How does an antibody grip a surface where oily side chains sit right beside charged ones? It has to cover the nonpolar patches without stranding the polar groups away from water or a hydrogen-bond partner. That is the problem posed by this site, which spans a helix and several strands of a bacterial calcium/calmodulin-dependent protein kinase II association-domain protein.

Target sequence: MTKRSQQEVMETLERLLHAIYCQDIDTYRELVADDVSSFEAETPARIDTLDFHLHYMRQQKVVRPPSAQYRLDIVNPRVQVYGNVAIATYTLVVTRSGENGILFTTTNETRVFVREDGRWLMVHFHKTPIGSYTA

Starting antibody Fv: VH: QVQLVQSGAEVKKPGASVKVSCKAFGYTFTLYAIHWVRQAPGQGLEWVGWILPYNGKTKYAQKFQGRVTMTRDTSISTAYMELSRLRSDDTAVYYCARGMGIIISFSFGVWGQGTMVTVSS VL: DIQMTQSPSSVSASVGDRVTIACRASQDIFFFLNWYQQRPGKAPQLLIYAASYLQSGVPSRFSGSGSGTDFTLTINSLQPEDFATYYCQQSYLEPLTFGGGTKLEIK

Backbone model:
Amino acid sequence: MTKRSQQEVMETLERLLHAIYCQDIDTYRELVADDVSSFEAETPARIDTLDFHLHYMRQQKVVRPPSAQYRLDIVNPRVQVYGNVAIATYTLVVTRSGENGILFTTTNETRVFVREDGRWLMVHFHKTPIGSYTA
Amino acid sequence: QVQLVQSGAEVKKPGASVKVSCKAFGYTFTLYAIHWVRQAPGQGLEWVGWILPYNGKTKYAQKFQGRVTMTRDTSISTAYMELSRLRSDDTAVYYCARGMGIIISFSFGVWGQGTMVTVSS
Amino acid sequence: DIQMTQSPSSVSASVGDRVTIACRASQDIFFFLNWYQQRPGKAPQLLIYAASYLQSGVPSRFSGSGSGTDFTLTINSLQPEDFATYYCQQSYLEPLTFGGGTKLEIK
Repeated sequence: MTKRSQQEVMETLERLLHAIYCQDIDTYRELVADDVSSFEAETPARIDTLDFHLHYMRQQKVVRPPSAQYRLDIVNPRVQVYGNVAIATYTLVVTRSGENGILFTTTNETRVFVREDGRWLMVHFHKTPIGSYTA
Repeated sequence: QVQLVQSGAEVKKPGASVKVSCKAFGYTFTLYAIHWVRQAPGQGLEWVGWILPYNGKTKYAQKFQGRVTMTRDTSISTAYMELSRLRSDDTAVYYCARGMGIIISFSFGVWGQGTMVTVSS
Repeated sequence: DIQMTQSPSSVSASVGDRVTIACRASQDIFFFLNWYQQRPGKAPQLLIYAASYLQSGVPSRFSGSGSGTDFTLTINSLQPEDFATYYCQQSYLEPLTFGGGTKLEIK
């Protein structure tokens, strides 16, 4: 039961991260609650609602260099399940290659999911930057 | 439950081509790059390239550029590697491997069982 | 291309021994270093990623350390199933490159 729920949450997380970094708005909308909230690494205040998060994601799409190649490593993940609520914590290493060499960033991330109708939806996330490096 | 199953051993003559398949089970095929890595008998490991099934994008090691083609069929969760103009030093076990991260990852968490390709006259 | 140099190329050890294997990169690869185990006739299996994190299901007697250019795999209290060949691999830049391997043999 708990192991099955942990696996389902990890699969949802993987789909969610893929949608974010591939700019797949339709999949993001499927996996995220209407009342989602977050603390993004780049903004000083809480972002509220799916609509604002979709706006944020569309802005990222506009400024993202078209030649950039992304690699995502989910390091040391843990999923804690409490009934229909799950907390995923992990370190995300995002590596981007481009015209100016390699940039990688490391963030500690927390995402909170709620199970509704047999599906996990993200309701909150928090990103804590650890560091970045440009070669 | 996550596994990669490769096509069977092949014996080829120099100058021919070989196409190895790699069928994925137990995960969402499009989320992860598939890498190909080969190992000549008694030798170490050599990276050939990757394909990203999401969009079909590929990257090949320079040594294989012009002779290797990687493709996929997302409807059957299968990746392919074709190597043309074979020579005897292409004799190796060819592995497909999935990254452990998503999109593209350079850490190979899941490996196929390997496909022996023998090139002899 | 980033050259990966492993040492020793082979080591003989007994069950219960502690073994260390070294891997050196020709340039800074930060923590982008993996370790694989390959038993005879089998595919490689990931042991350690990001220099020091154990892959799911890997026994805790395996550990990795290092950063930059110098990395170490340590096996504490060798078991019979640990006699295999070990490869390091840099995961920093294409083309991806592997060390030459270290064969661990029973004494």

Every structure and binding outcome here comes from prediction, and none has been measured. H: marks the antibody's heavy chain and L: its light chain, while target residues carry no prefix. Numbering runs sequentially along each chain. Each round is compared with the parent, the best design up to that point.

Q: In round 1, what do L:Phe30Ile in CDR-L1 and L:Tyr53Asn in CDR-L2 do together?

A: They are predicted to impair binding severely. In the parent, L:Phe30 rests against Phe104 and Tyr133, and L:Tyr53 lies over Val75 and Asn76. The variant cannot be placed reliably on the target, so its contacts are unknown. Removing two rings plausibly costs packing surface, but the pair does not reveal which matters more. Neither substitution is kept.

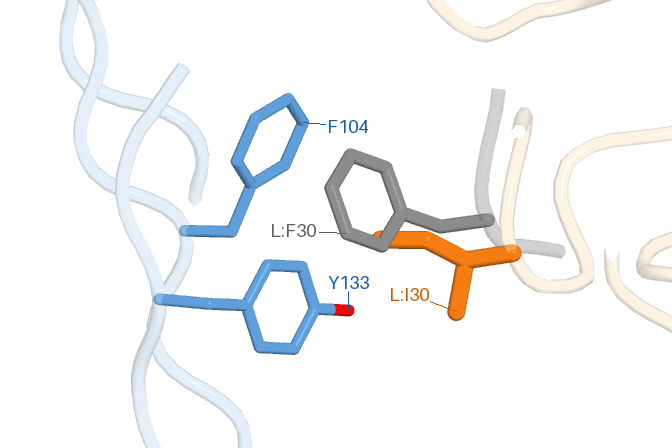
L:Phe30Ile beside Phe104 and Tyr133, with the old side chain in gray, the new one in orange and target residues in blue. Here and below, any dashes link polar atoms that lie close in one sampled model; some don't hold up in repeat predictions, and the text doesn't count them.

Q: What happens in round 2, with L:Phe30Gly alone?

A: Predicted binding is much weaker, and the parent stays. Glycine leaves no side chain to meet Phe104 and Tyr133, and again no dependable complex emerges. The ring's packing probably matters, though glycine may also loosen the loop.

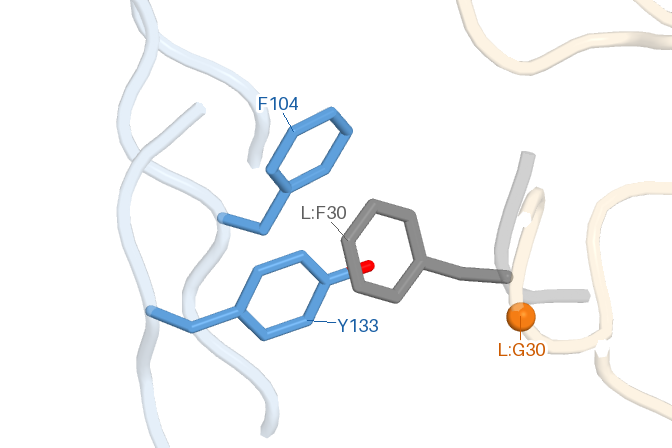
L:Phe30Gly, shown with target residues Phe104 and Tyr133.

Q: Round 3 makes H:Tyr54Arg in CDR-H2. How does it fare?

A: The variant is predicted to bind far more weakly and is dropped. Tyrosine leans on His18 and Cys22 of the target helix, and arginine touches the same pair, so the contacts alone do not explain the loss. A flexible, positively charged side chain may be a poor match for this spot.

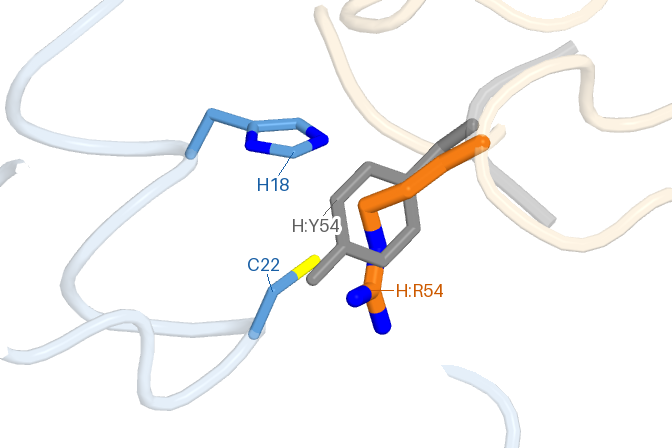
H:Tyr54Arg next to the target's His18 and Cys22.

Q: How does H:Ile102Asp in CDR-H3 affect the design in round 4?

A: It is predicted to diminish binding sharply, so isoleucine stays. H:Ile102 nestles among Glu14, Leu17, His18 and Leu72, where helix meets strand, and forms a main-chain hydrogen bond with Leu72. The variant has no trustworthy binding position. In the old arrangement, aspartate would put a negative charge against two leucines and near Glu14, which is probably costly.

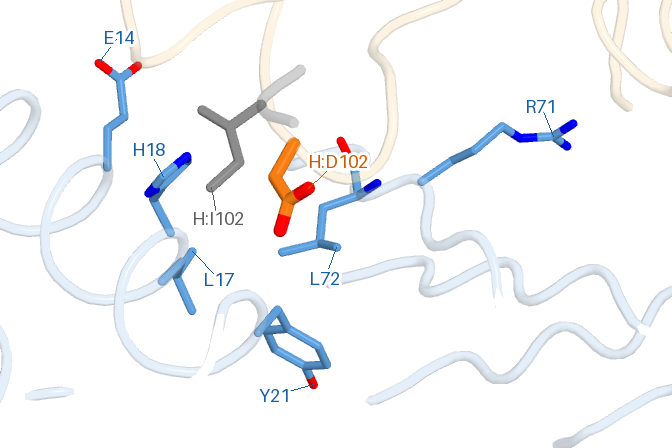
H:Ile102Asp overlaid on the parent's pose, among Glu14, Leu17, His18, Tyr21, Arg71 and Leu72.

Q: And H:Ile102Val, at the same position, in round 5?

A: Predicted binding is greatly improved, and this variant becomes the parent. Valine keeps the contacts with Glu14, Leu17 and His18 but gives up both the packing and the hydrogen bond with Leu72. Elsewhere, the backbone of L:Ser91 gains a hydrogen bond to Arg71. Valine is branched and nonpolar like isoleucine but one carbon smaller, which may let the loop settle more comfortably.

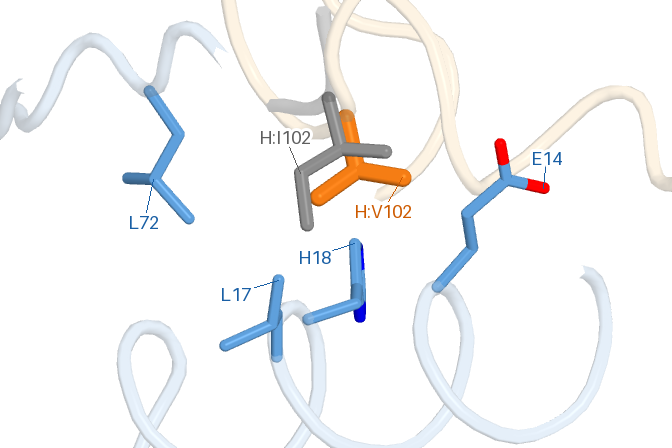
H:Ile102Val with Glu14, Leu17, His18 and Leu72 of the target.

Q: What comes of H:Ser105Ile, further along CDR-H3, in round 6?

A: Predicted binding is heavily reduced, and serine is retained. Serine hydrogen-bonds to Asp73, which an isoleucine side chain cannot do. The modelled antibody adopts a different pose, with H:Ile105 against Gln59 and Val63. This suggests that a small polar partner for Asp73 helps hold the original arrangement.

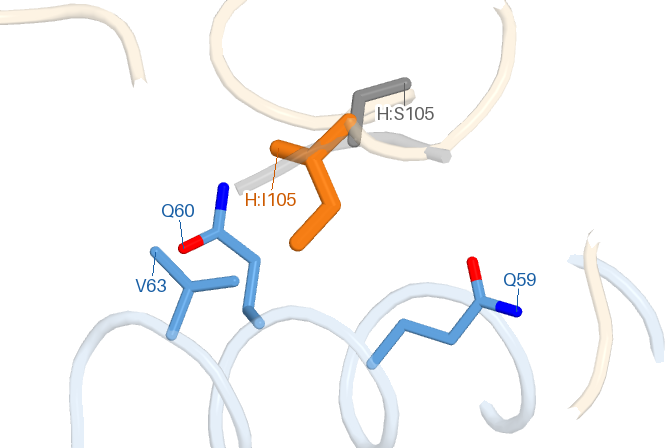
H:Ser105Ile near Gln59, Gln60 and Val63, with the parent overlaid on the variant's pose.

Q: Round 7 pairs L:Tyr53Leu with L:Tyr92Leu in CDR-L3. What is the result?

A: The pair is predicted to bind much more weakly and is set aside. In the parent, L:Tyr53 covers Val75 and Asn76, while L:Tyr92 touches the target's Ile102 and hydrogen-bonds to Arg71 through its own backbone. The variant's placement is too uncertain to read, and this round alone cannot divide the blame.

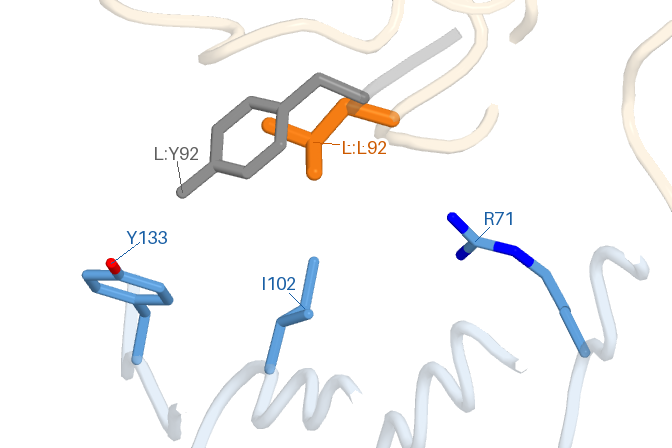
L:Tyr92Leu, one of the two substitutions, with the target's Arg71, Ile102 and Tyr133.

Q: What does L:Tyr92Leu do by itself in round 8?

A: It is predicted to improve binding and is carried forward. Leucine loses the contact with the target's Ile102 but preserves the bond to Arg71, which uses the antibody's backbone. L:Phe31 also picks up a contact with Thr106, so the smaller side chain may let neighboring loops adjust. By comparison, L:Tyr53Leu now looks responsible for the loss in round 7, perhaps because leucine lacks a flat face to lay over Val75 and Asn76.

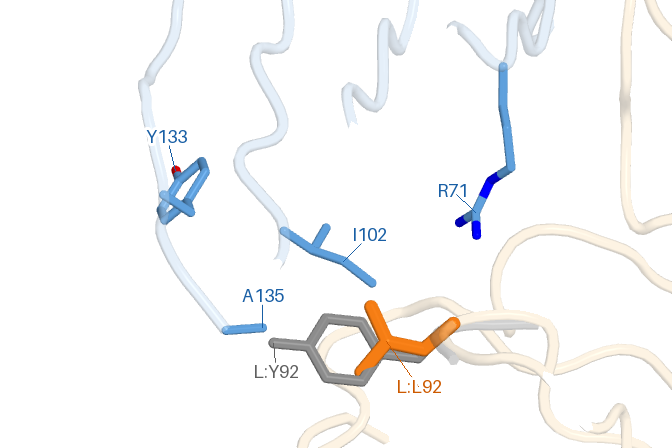
L:Tyr92Leu amid target residues Arg71, Ile102, Tyr133 and Ala135.

Q: Where does L:Leu92Gln lead in round 9?

A: To far weaker predicted binding, so leucine remains. Glutamine could in principle make the same backbone bond to Arg71, yet no reliable pose is found. The side chain evidently matters too, and a polar amide may suit this spot less than the nonpolar surface of leucine or tyrosine's ring.

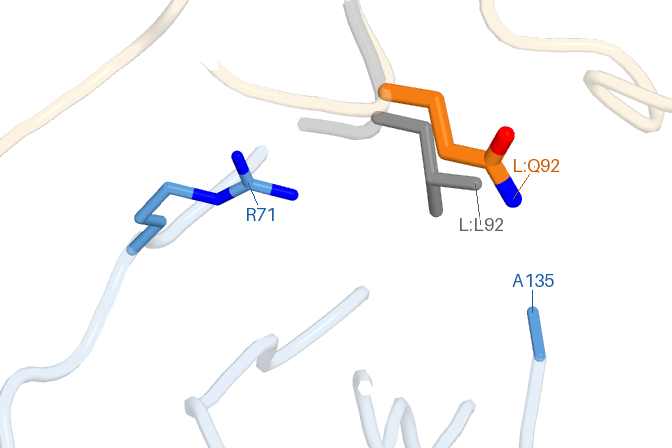
L:Leu92Gln alongside Arg71 and Ala135.

Q: Round 10 introduces H:Met100Arg in CDR-H3. What follows?

A: Predicted binding is essentially unchanged, and the parent keeps methionine. Methionine only grazes Glu14, whereas arginine hydrogen-bonds to the backbone of Ile74. The new bond may simply repay the cost of drawing a charged group out of water.

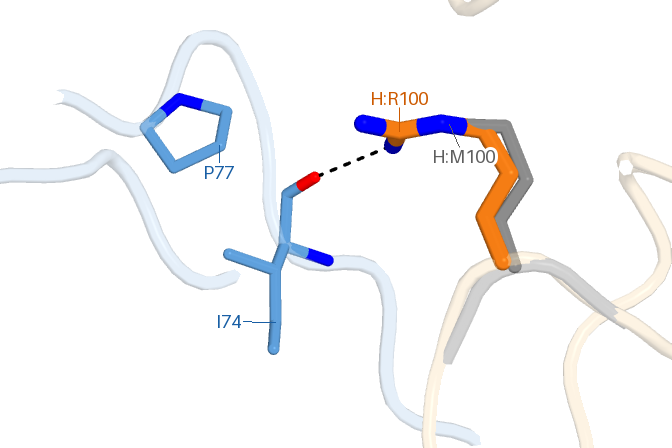
H:Met100Arg with the target's Ile74 and Pro77.

Q: How do H:Ile103Asn and H:Phe106Tyr, both in CDR-H3, perform in round 11?

A: Together they are predicted to impair binding greatly, and both are discarded. H:Ile103 fits against His18, Tyr21, Cys22 and Leu72, and H:Phe106 lies along Arg71. The variant yields no convincing complex. Putting an amide into isoleucine's largely nonpolar niche is a plausible cause, but the hydroxyl added by H:Phe106Tyr cannot be ruled out.

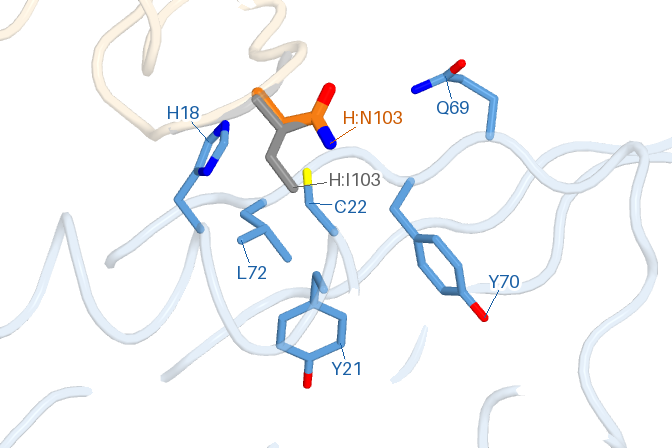
H:Ile103Asn overlaid on the parent's pose, with His18, Tyr21, Cys22, Gln69, Tyr70 and Leu72.

Q: What about H:Tyr54Ile with L:Tyr53Trp in round 12?

A: Predicted binding stays about the same, and the parent stands. Tryptophan covers Val75 and Asn76 as tyrosine does. H:Ile54 loses Cys22 and only brushes His18, while H:Ile103 slips away from Leu72. Both substitutions may be neutral, or a gain from one may offset a loss from the other.

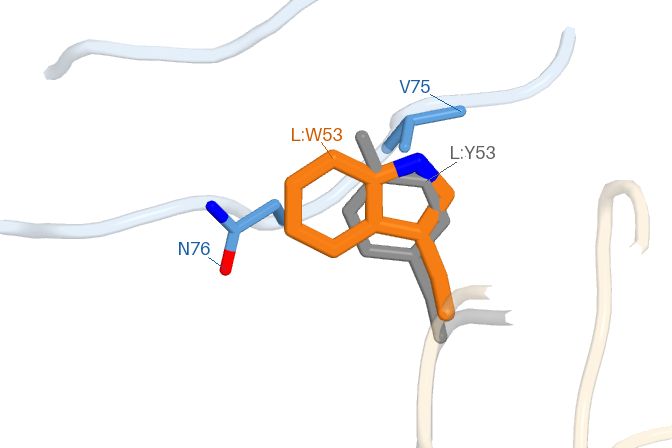
L:Tyr53Trp beside Val75 and Asn76.

Q: Round 13 combines L:Leu93Thr and L:Leu96Pro in CDR-L3. What is their effect?

A: They are predicted to boost binding, and both join the parent. L:Thr93 touches the target's Ile102 just as leucine does, and neither L:Leu96 nor L:Pro96 makes a consistent target contact. The differences appear elsewhere: H:Leu31 and H:Tyr32 gain packing against Glu14, and H:Trp50 meets Gln69. Meanwhile, H:Ile103 leaves Leu72 and L:Ser91 loses its bond to Arg71. A reshaped CDR-L3 may shift how both chains sit, though neither substitution can be credited alone.

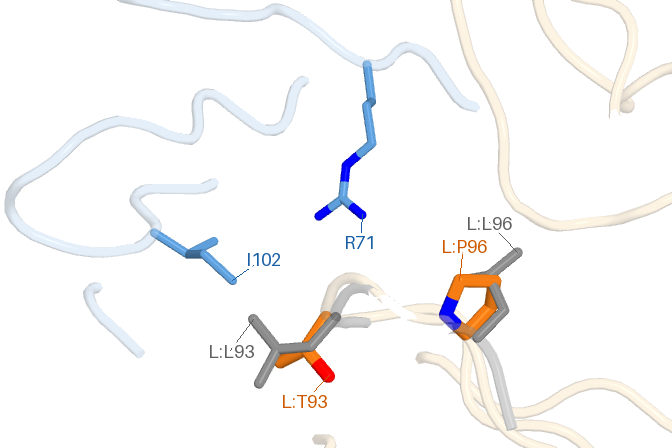
L:Leu93Thr and L:Leu96Pro, with target residues Arg71 and Ile102.

Q: In round 14, what do H:Gly101Arg in CDR-H3 and L:Phe32Leu in CDR-L1 bring?

A: Predicted binding is much reduced, and neither is adopted. H:Gly101 sits just within reach of Leu72 and Ile74, and L:Phe32 presses on Val93 and Phe104. The variant cannot be positioned with confidence. Arginine might crowd a tight space, or leucine might cover the strands less well, and the two effects cannot be separated here.

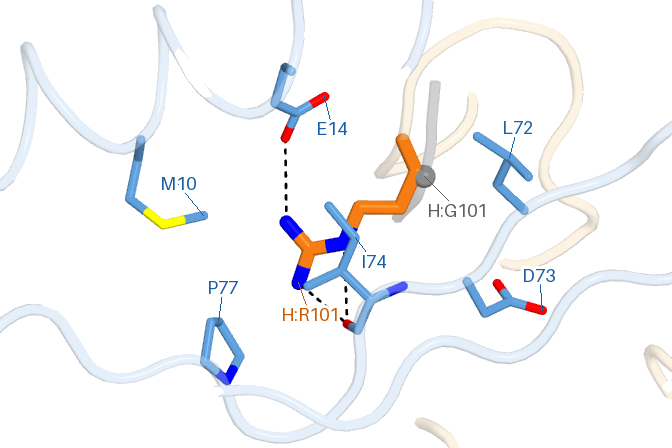
H:Gly101Arg with Met10, Glu14, Leu72, Asp73, Ile74 and Pro77.

The best design of the series is the one from round 13, which carries H:Ile102Val, L:Tyr92Leu, L:Leu93Thr and L:Leu96Pro. It is predicted to bind far more tightly than the starting antibody, with a confidently modelled interface.

Final sequence: VH: QVQLVQSGAEVKKPGASVKVSCKAFGYTFTLYAIHWVRQAPGQGLEWVGWILPYNGKTKYAQKFQGRVTMTRDTSISTAYMELSRLRSDDTAVYYCARGMGVIISFSFGVWGQGTMVTVSS VL: DIQMTQSPSSVSASVGDRVTIACRASQDIFFFLNWYQQRPGKAPQLLIYAASYLQSGVPSRFSGSGSGTDFTLTINSLQPEDFATYYCQQSLTEPPTFGGGTKLEIK

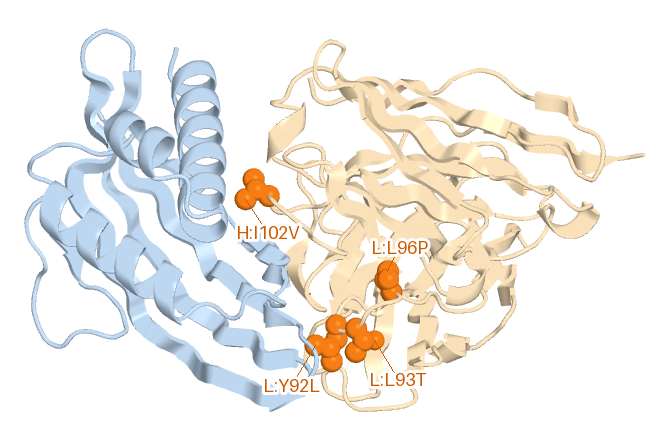
The whole final complex, with the target in pale blue, the antibody in pale orange and the side chains that differ from the start as orange spheres.

What does this target want? Along the helix, the predictions favor branched nonpolar side chains: a compact H:Val102 against Glu14, Leu17 and His18, with H:Ile103 reaching Tyr21 and Cys22. On the strands they favor aromatic cover, with L:Phe30, L:Phe31 and L:Phe32 gathered around Phe104, and a ring such as L:Tyr53 over Val75 and Asn76. In CDR-L3 they prefer L:Leu92, which in the final model touches Phe104 and Ala135, along with the L:Thr93 and L:Pro96 pair.

The target's polar groups have their own modelled partners: the small H:Ser105 for Asp73, H:Tyr32 for Glu14, H:Lys57 for Gln69 and the backbone of L:Leu92 for Arg71. The predictions argue against aspartate in place of H:Val102, arginine in place of H:Tyr54 and glutamine in place of L:Leu92. They also disfavor stripping the ring from L:Phe30 or L:Tyr53, and swapping the serine that faces Asp73 for a bulky nonpolar side chain.